User: How can a nanobody grip a site that mixes exposed nonpolar side chains, open loop backbone and acidic groups? The target is a CBS domain-containing protein from Bacillota.

Target sequence: MNVAFFLTPKSEVITLEKKFTVGQALEVMKQHKYTSLPVLDEKGRYVDTLSEGDILWHLKDHCNYSIEIIEQQSLRKIKRHYNINAISIGSSIDSIIDMASTQAYVPVVDDQNIFIGIIKRSDIIHYCMTRINNKEATMIS

Starting nanobody: EVQLVESGGGLVQAGESLRLSCAASGSSEKFTYMGWYRQPPGKQREGVAAIIDDEDIYYAESVKGRFAISKANAKNTVYLQMNSLRPEDTAVYYCKVFNKRGDYWGQGTQVTVSS

Reply: It has to cover the nonpolar patches while satisfying the polar groups beside them. At the start, binder Tyr37 and Ala50 meet target Phe5, binder Ile52 covers target Leu7 and Pro9, and binder Thr32 hydrogen-bonds to target Glu12. Numbering is sequential along each chain, without an antibody scheme. All structures and outcomes here are model predictions, untested by experiment.

User: Each variant alters the baseline, the best binder so far. Might Ile52→Tyr in CDR2 be expected to bind more poorly?

Reply: Yes, much poorer binding is expected. Isoleucine rests against target Leu7 and Pro9, whereas the tyrosine variant has no reliable placement. The larger ring probably does not fit.

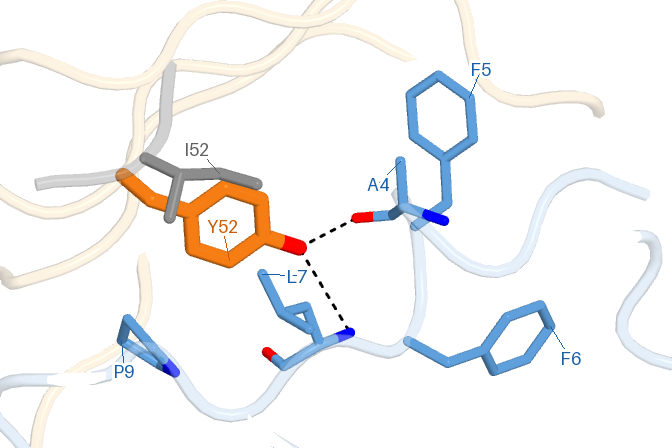
Ile52→Tyr near target Phe5, Leu7 and Pro9, with the old side chain gray, the new one orange and target residues blue. Each close-up shows one of several predicted models, with close polar atoms joined by dashes; the text counts only contacts that most of the models share.

User: Will Thr32→Glu in CDR1 strengthen predicted binding?

Reply: No, it greatly weakens it. Threonine touches target Pro9 and hydrogen-bonds to Glu12. Glutamate yields no dependable complex, plausibly because it brings negative charge beside that carboxylate.

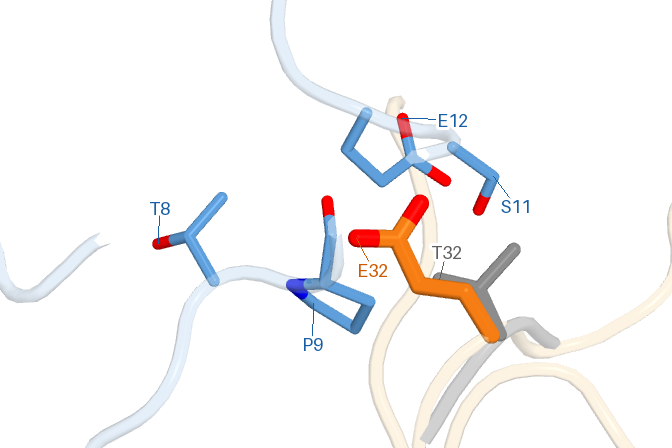
Thr32→Glu, overlaid on the earlier pose, near target Pro9 and Glu12.

User: Hypothetically, would Ile52→Tyr, Asp53→Met, Asn99→His and Lys100→Tyr together make binding worse or better?

Reply: Far worse, as predicted, with no clear docking. Methionine cannot reproduce binder Asp53's hydrogen bonds to target Lys10 and Ser11, but Ile52→Tyr is damaging alone, so the others cannot be judged.

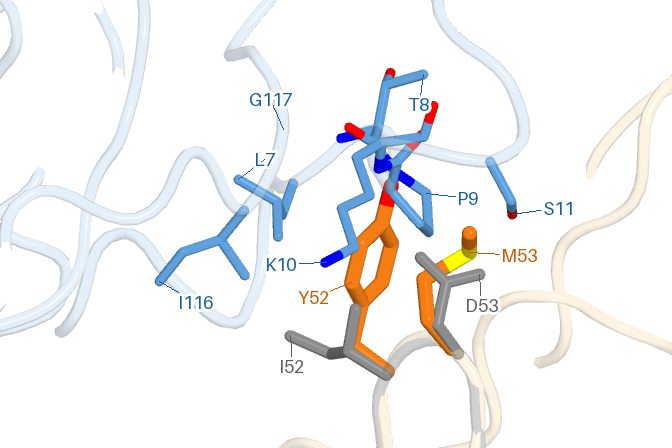
Ile52→Tyr and Asp53→Met, overlaid on the earlier pose, near target Leu7, Pro9, Lys10 and Ser11.

User: True or false: Thr32→Trp with Tyr58→Phe would outperform the baseline.

Reply: False, it is predicted to underperform badly, and its position is uncertain. Tryptophan may crowd target Pro9 and Glu12, while phenylalanine removes a hydroxyl from the ring facing target Ala4 and Ile89. Their effects cannot be separated.

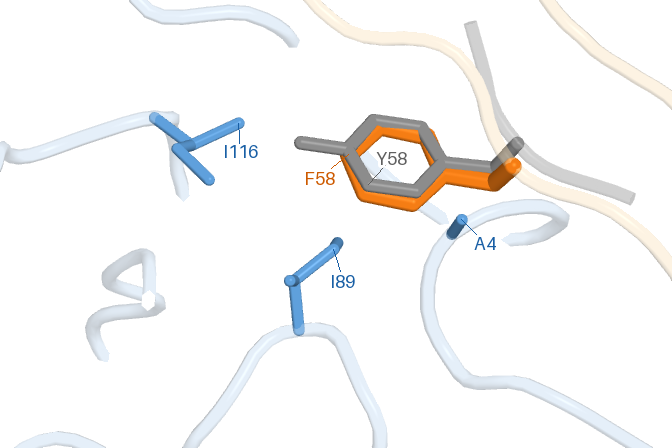
Tyr58→Phe near target Ala4, Ile89 and Ile116.

User: Might Tyr33→His with Lys96→Arg be expected to bind more poorly?

Reply: No, binding should be similar. Tyr33 only grazes the target, while histidine hydrogen-bonds to target Ala4's backbone and contacts Phe5. Position 96 stays peripheral. Binder Phe98 loses contact with target Pro9 and Glu12, perhaps offsetting the gains. The baseline stands.

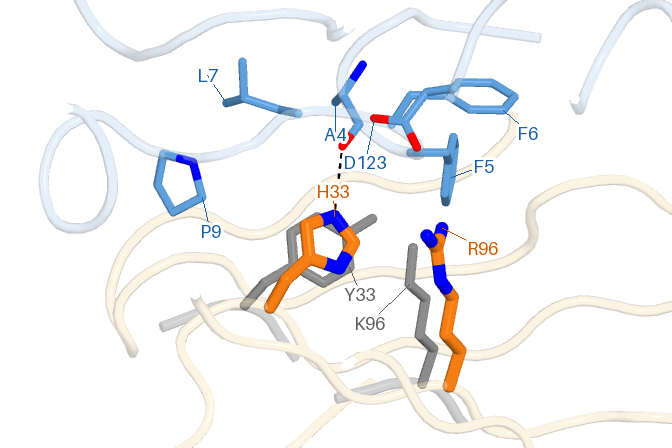
Tyr33→His and Lys96→Arg near target Ala4, Phe5 and Asp123.

User: Will Tyr58→Asp, Tyr59→Leu, Lys96→Trp and Lys100→Asn strengthen predicted engagement?

Reply: No, it becomes far weaker, without a convincing arrangement. Aspartate seems ill suited to replace a ring against nonpolar target Ala4 and Ile89, though any of the four could contribute.

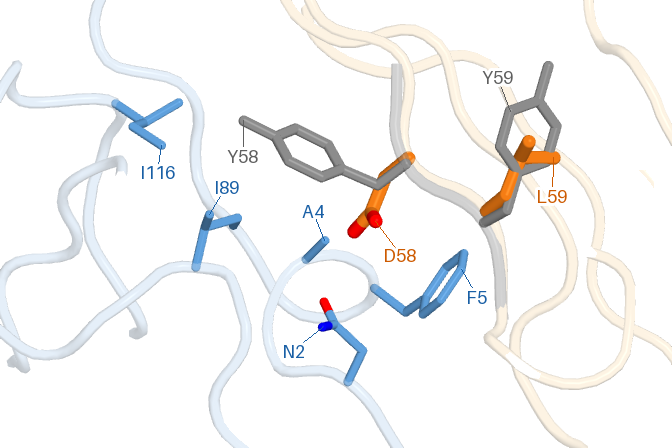
Tyr58→Asp and Tyr59→Leu, overlaid on the earlier pose, near target Ala4, Phe5 and Ile89.

User: Would Tyr33→Asn be worse or better in the model?

Reply: Much worse. Tyr33 only brushes target Ala4, Phe5, Leu7 and Pro9, yet asparagine leaves the docking unresolved. Since histidine is tolerated in its paired variant, a flat ring may fill this space usefully.

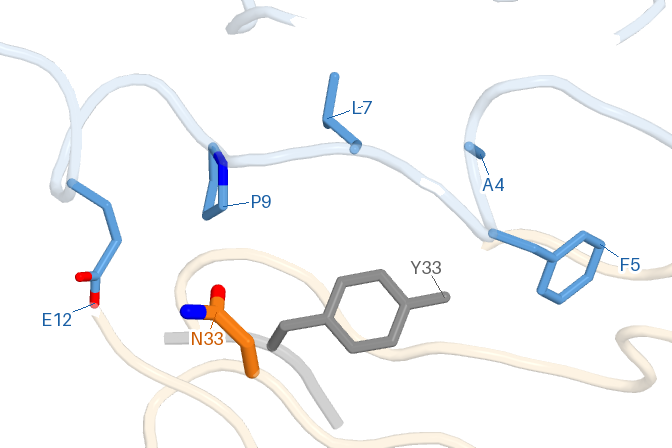
Tyr33→Asn near target Ala4, Phe5, Leu7 and Pro9.

User: True or false: Phe98→Ser with Arg101→Leu in CDR3 would outperform the baseline.

Reply: True, it is predicted to outperform it and becomes the baseline. Phe98 lies against target Thr8, Pro9 and Glu12, while serine makes no lasting contact, nor does either residue at 101. The contacts do not explain the gain.

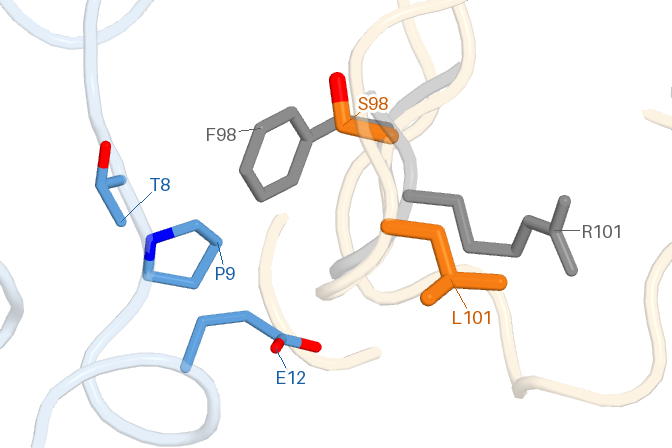
Phe98→Ser and Arg101→Leu near target Thr8, Pro9 and Glu12.

User: Might Tyr33→Ile be expected to bind more poorly?

Reply: Yes, poorer binding is expected. Isoleucine makes firmer contact with target Pro9, but binder Ile52 loses that proline and binder Gln44 loses target Arg131. A branched chain apparently replaces the ring imperfectly.

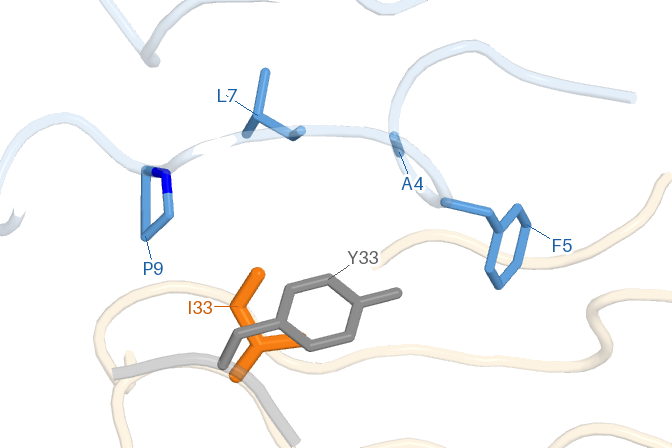
Tyr33→Ile near target Ala4, Phe5, Leu7 and Pro9.

User: Will Lys30→Leu with Tyr33→Gly tighten modelled binding?

Reply: No, it becomes much weaker, with no trustworthy placement. Lys30 only skims target Glu12, while glycine removes the whole side chain at 33. The missing ring is a plausible cause, though not isolated.

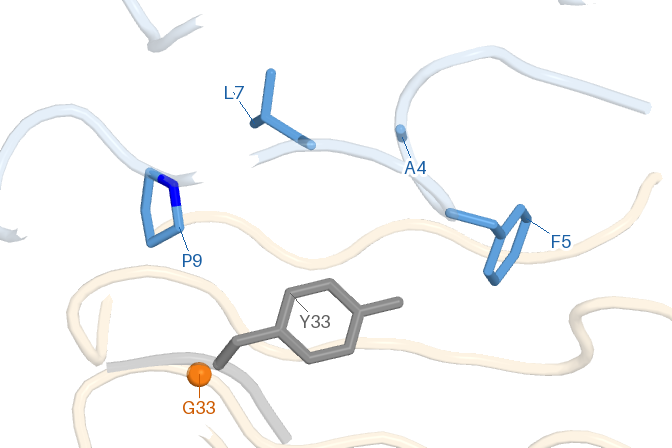
Tyr33→Gly near target Ala4, Phe5, Leu7 and Pro9.

User: Would Thr32→Ser, Asp53→Gln, Tyr58→Glu and Tyr59→Gly make predicted binding worse or better?

Reply: Far worse, and no clear complex emerges. They alter the hydrogen-bond partners of target Glu12 and Ser11 and put a charge beside target Ala4 and Ile89, so no single cause stands out.

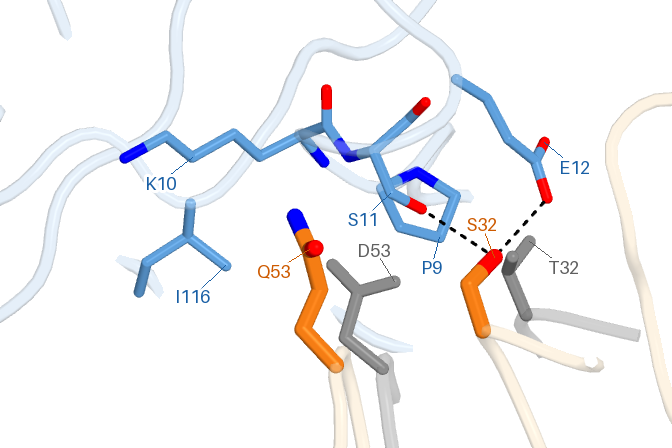
Asp53→Gln and Thr32→Ser near target Pro9, Lys10, Ser11 and Glu12.

User: True or false: Asn99→Glu would outperform the baseline.

Reply: False, it is predicted to underperform. Both residues sit at the fringe of target Glu12, but binder Lys100's backbone hydrogen bond to Glu12 disappears. Repulsion between the acids may shift CDR3.

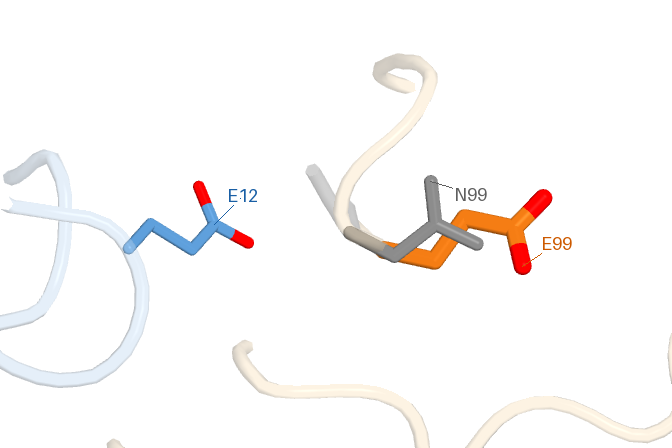
Asn99→Glu near target Glu12.

User: Might Ala50→Gly be expected to bind more poorly?

Reply: Yes, far poorer binding is expected. Alanine's methyl touches target Phe5, and without it the model cannot place the binder reliably. Glycine may leave a cavity or loosen the strand.

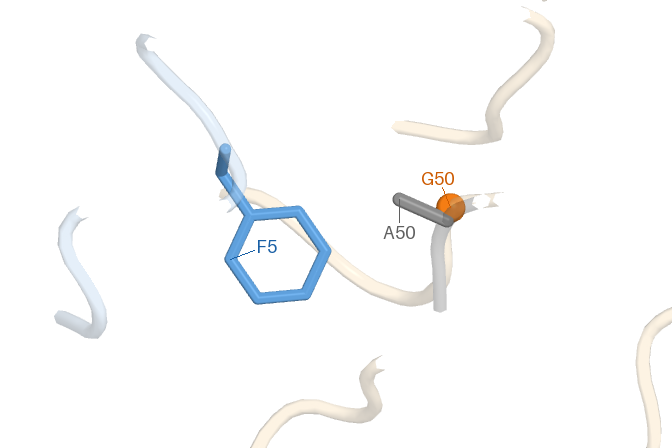
Ala50→Gly near target Phe5.

User: Will Tyr59→Ile strengthen predicted engagement?

Reply: No, it stays about as strong. Tyrosine's faint contact with target Phe5 disappears, apparently at little cost. The baseline is unchanged.

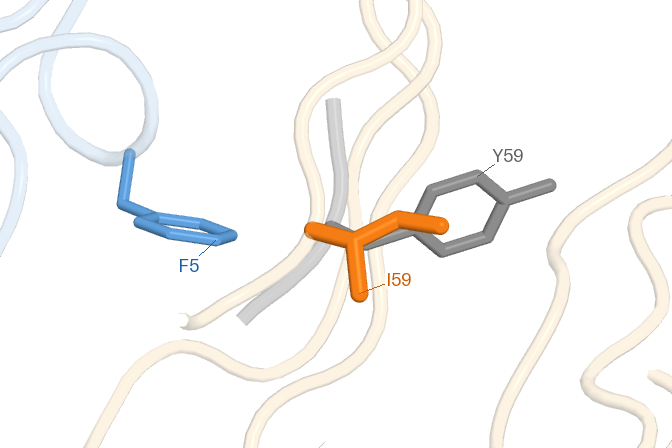
Tyr59→Ile near target Phe5.

User: Hypothetically, would Asp53→Glu make binding worse or better?

Reply: Far better by prediction, so it is carried forward. In the baseline, aspartate hydrogen-bonds only to target Ser11. Glutamate keeps that bond, reaches the backbone of Lys10 and Ser11, and leans against Pro9. The extra methylene likely brings the carboxylate closer to the backbone NH groups. Binder Ser98 and Asn99's backbone also gain hydrogen bonds to target Glu12, while Lys100's is lost.

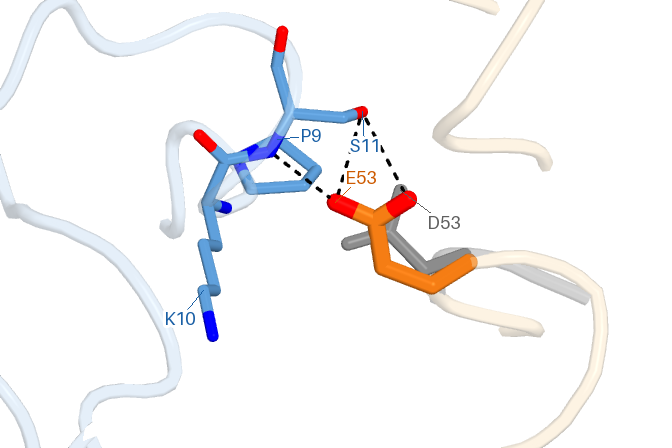
Asp53→Glu near target Pro9, Lys10 and Ser11.

User: True or false: Tyr33→Val, Ile52→Phe, Asn99→Lys and Lys100→Tyr would outperform the baseline.

Reply: False, it should fall far short, with no credible docking. Tyr33, which now hydrogen-bonds to target Ala4's backbone and contacts Pro9, loses its ring, and position 52 gains one. Both echo earlier setbacks, though the substitutions near target Glu12 may contribute.

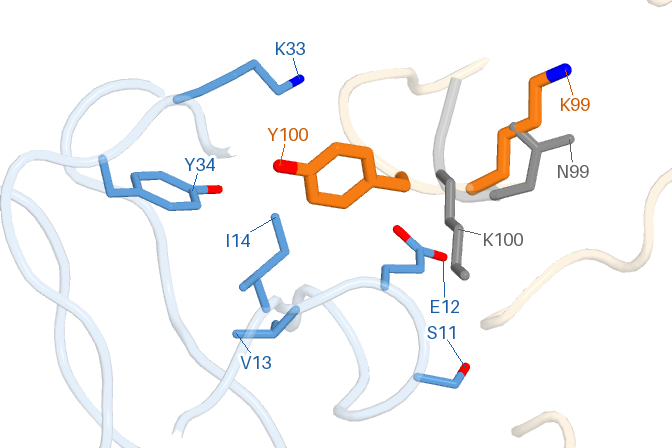
Lys100→Tyr and Asn99→Lys, overlaid on the earlier pose, near target Ser11, Glu12 and Tyr34.

User: Might Thr32→Gly, Tyr33→Phe, Asp56→Tyr and Tyr58→Gln be expected to bind more poorly?

Reply: No, this variant should bind better, and it becomes the baseline. Where Asp56 has no regular partner, tyrosine hydrogen-bonds to target Asp110 and lies against Ile116. Gln58 keeps the contacts with target Ala4 and Ile89 and adds a hydrogen bond to Asn2. Phe33 retains target Pro9 but loses the bond to Ala4, and Gly32 gives up the bond to Glu12. The broader CDR2 contact may outweigh these losses, but no substitution can be credited alone.

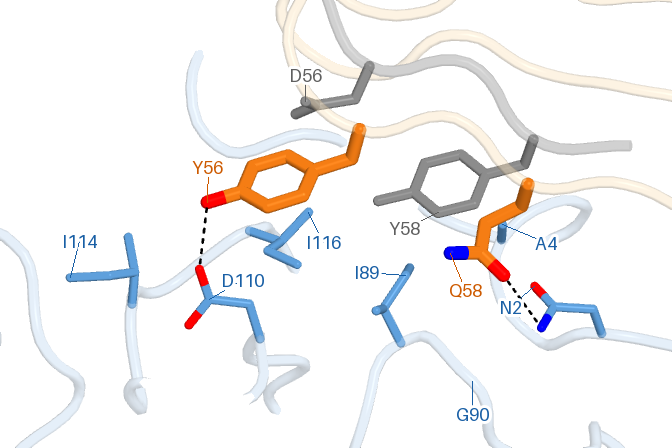
Tyr58→Gln and Asp56→Tyr near target Asn2, Ala4, Ile89, Asp110 and Ile116.

User: Which design is best overall?

Reply: This last one, predicted to bind far better than the start, with a confidently modelled interface.

Final nanobody: EVQLVESGGGLVQAGESLRLSCAASGSSEKFGFMGWYRQPPGKQREGVAAIIEDEYIQYAESVKGRFAISKANAKNTVYLQMNSLRPEDTAVYYCKVSNKLGDYWGQGTQVTVSS

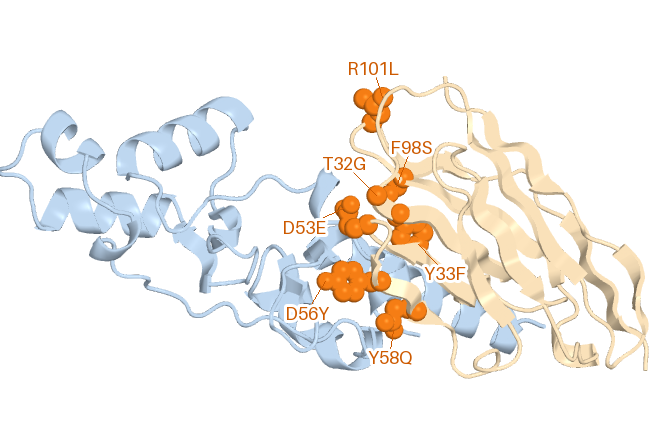
The final complex, with the target pale blue, the binder pale orange and side chains that differ from the start as orange spheres.

User: What does this target want from a binder?

Reply: The predictions favor close nonpolar cover for target Phe5, Leu7 and Pro9, supplied by binder Ala50, Ile52 and an aromatic ring at 33. Binder Tyr37 also covers Phe5 and hydrogen-bonds to its backbone, though it is never varied.

Around that core, the clearest gain is binder Glu53, reaching the backbone of target Lys10 and Ser11. Binder Ser98 and Asn99's backbone offer hydrogen bonds to target Glu12. Binder Tyr56 and Gln58 extend the interface to target Asp110, Ile116 and Asn2, with support only as part of a group.

The predictions disfavor glutamate at binder positions 32 and 99 beside target Glu12, a large ring at 52, glycine at 50, and small or branched replacements for the ring at 33.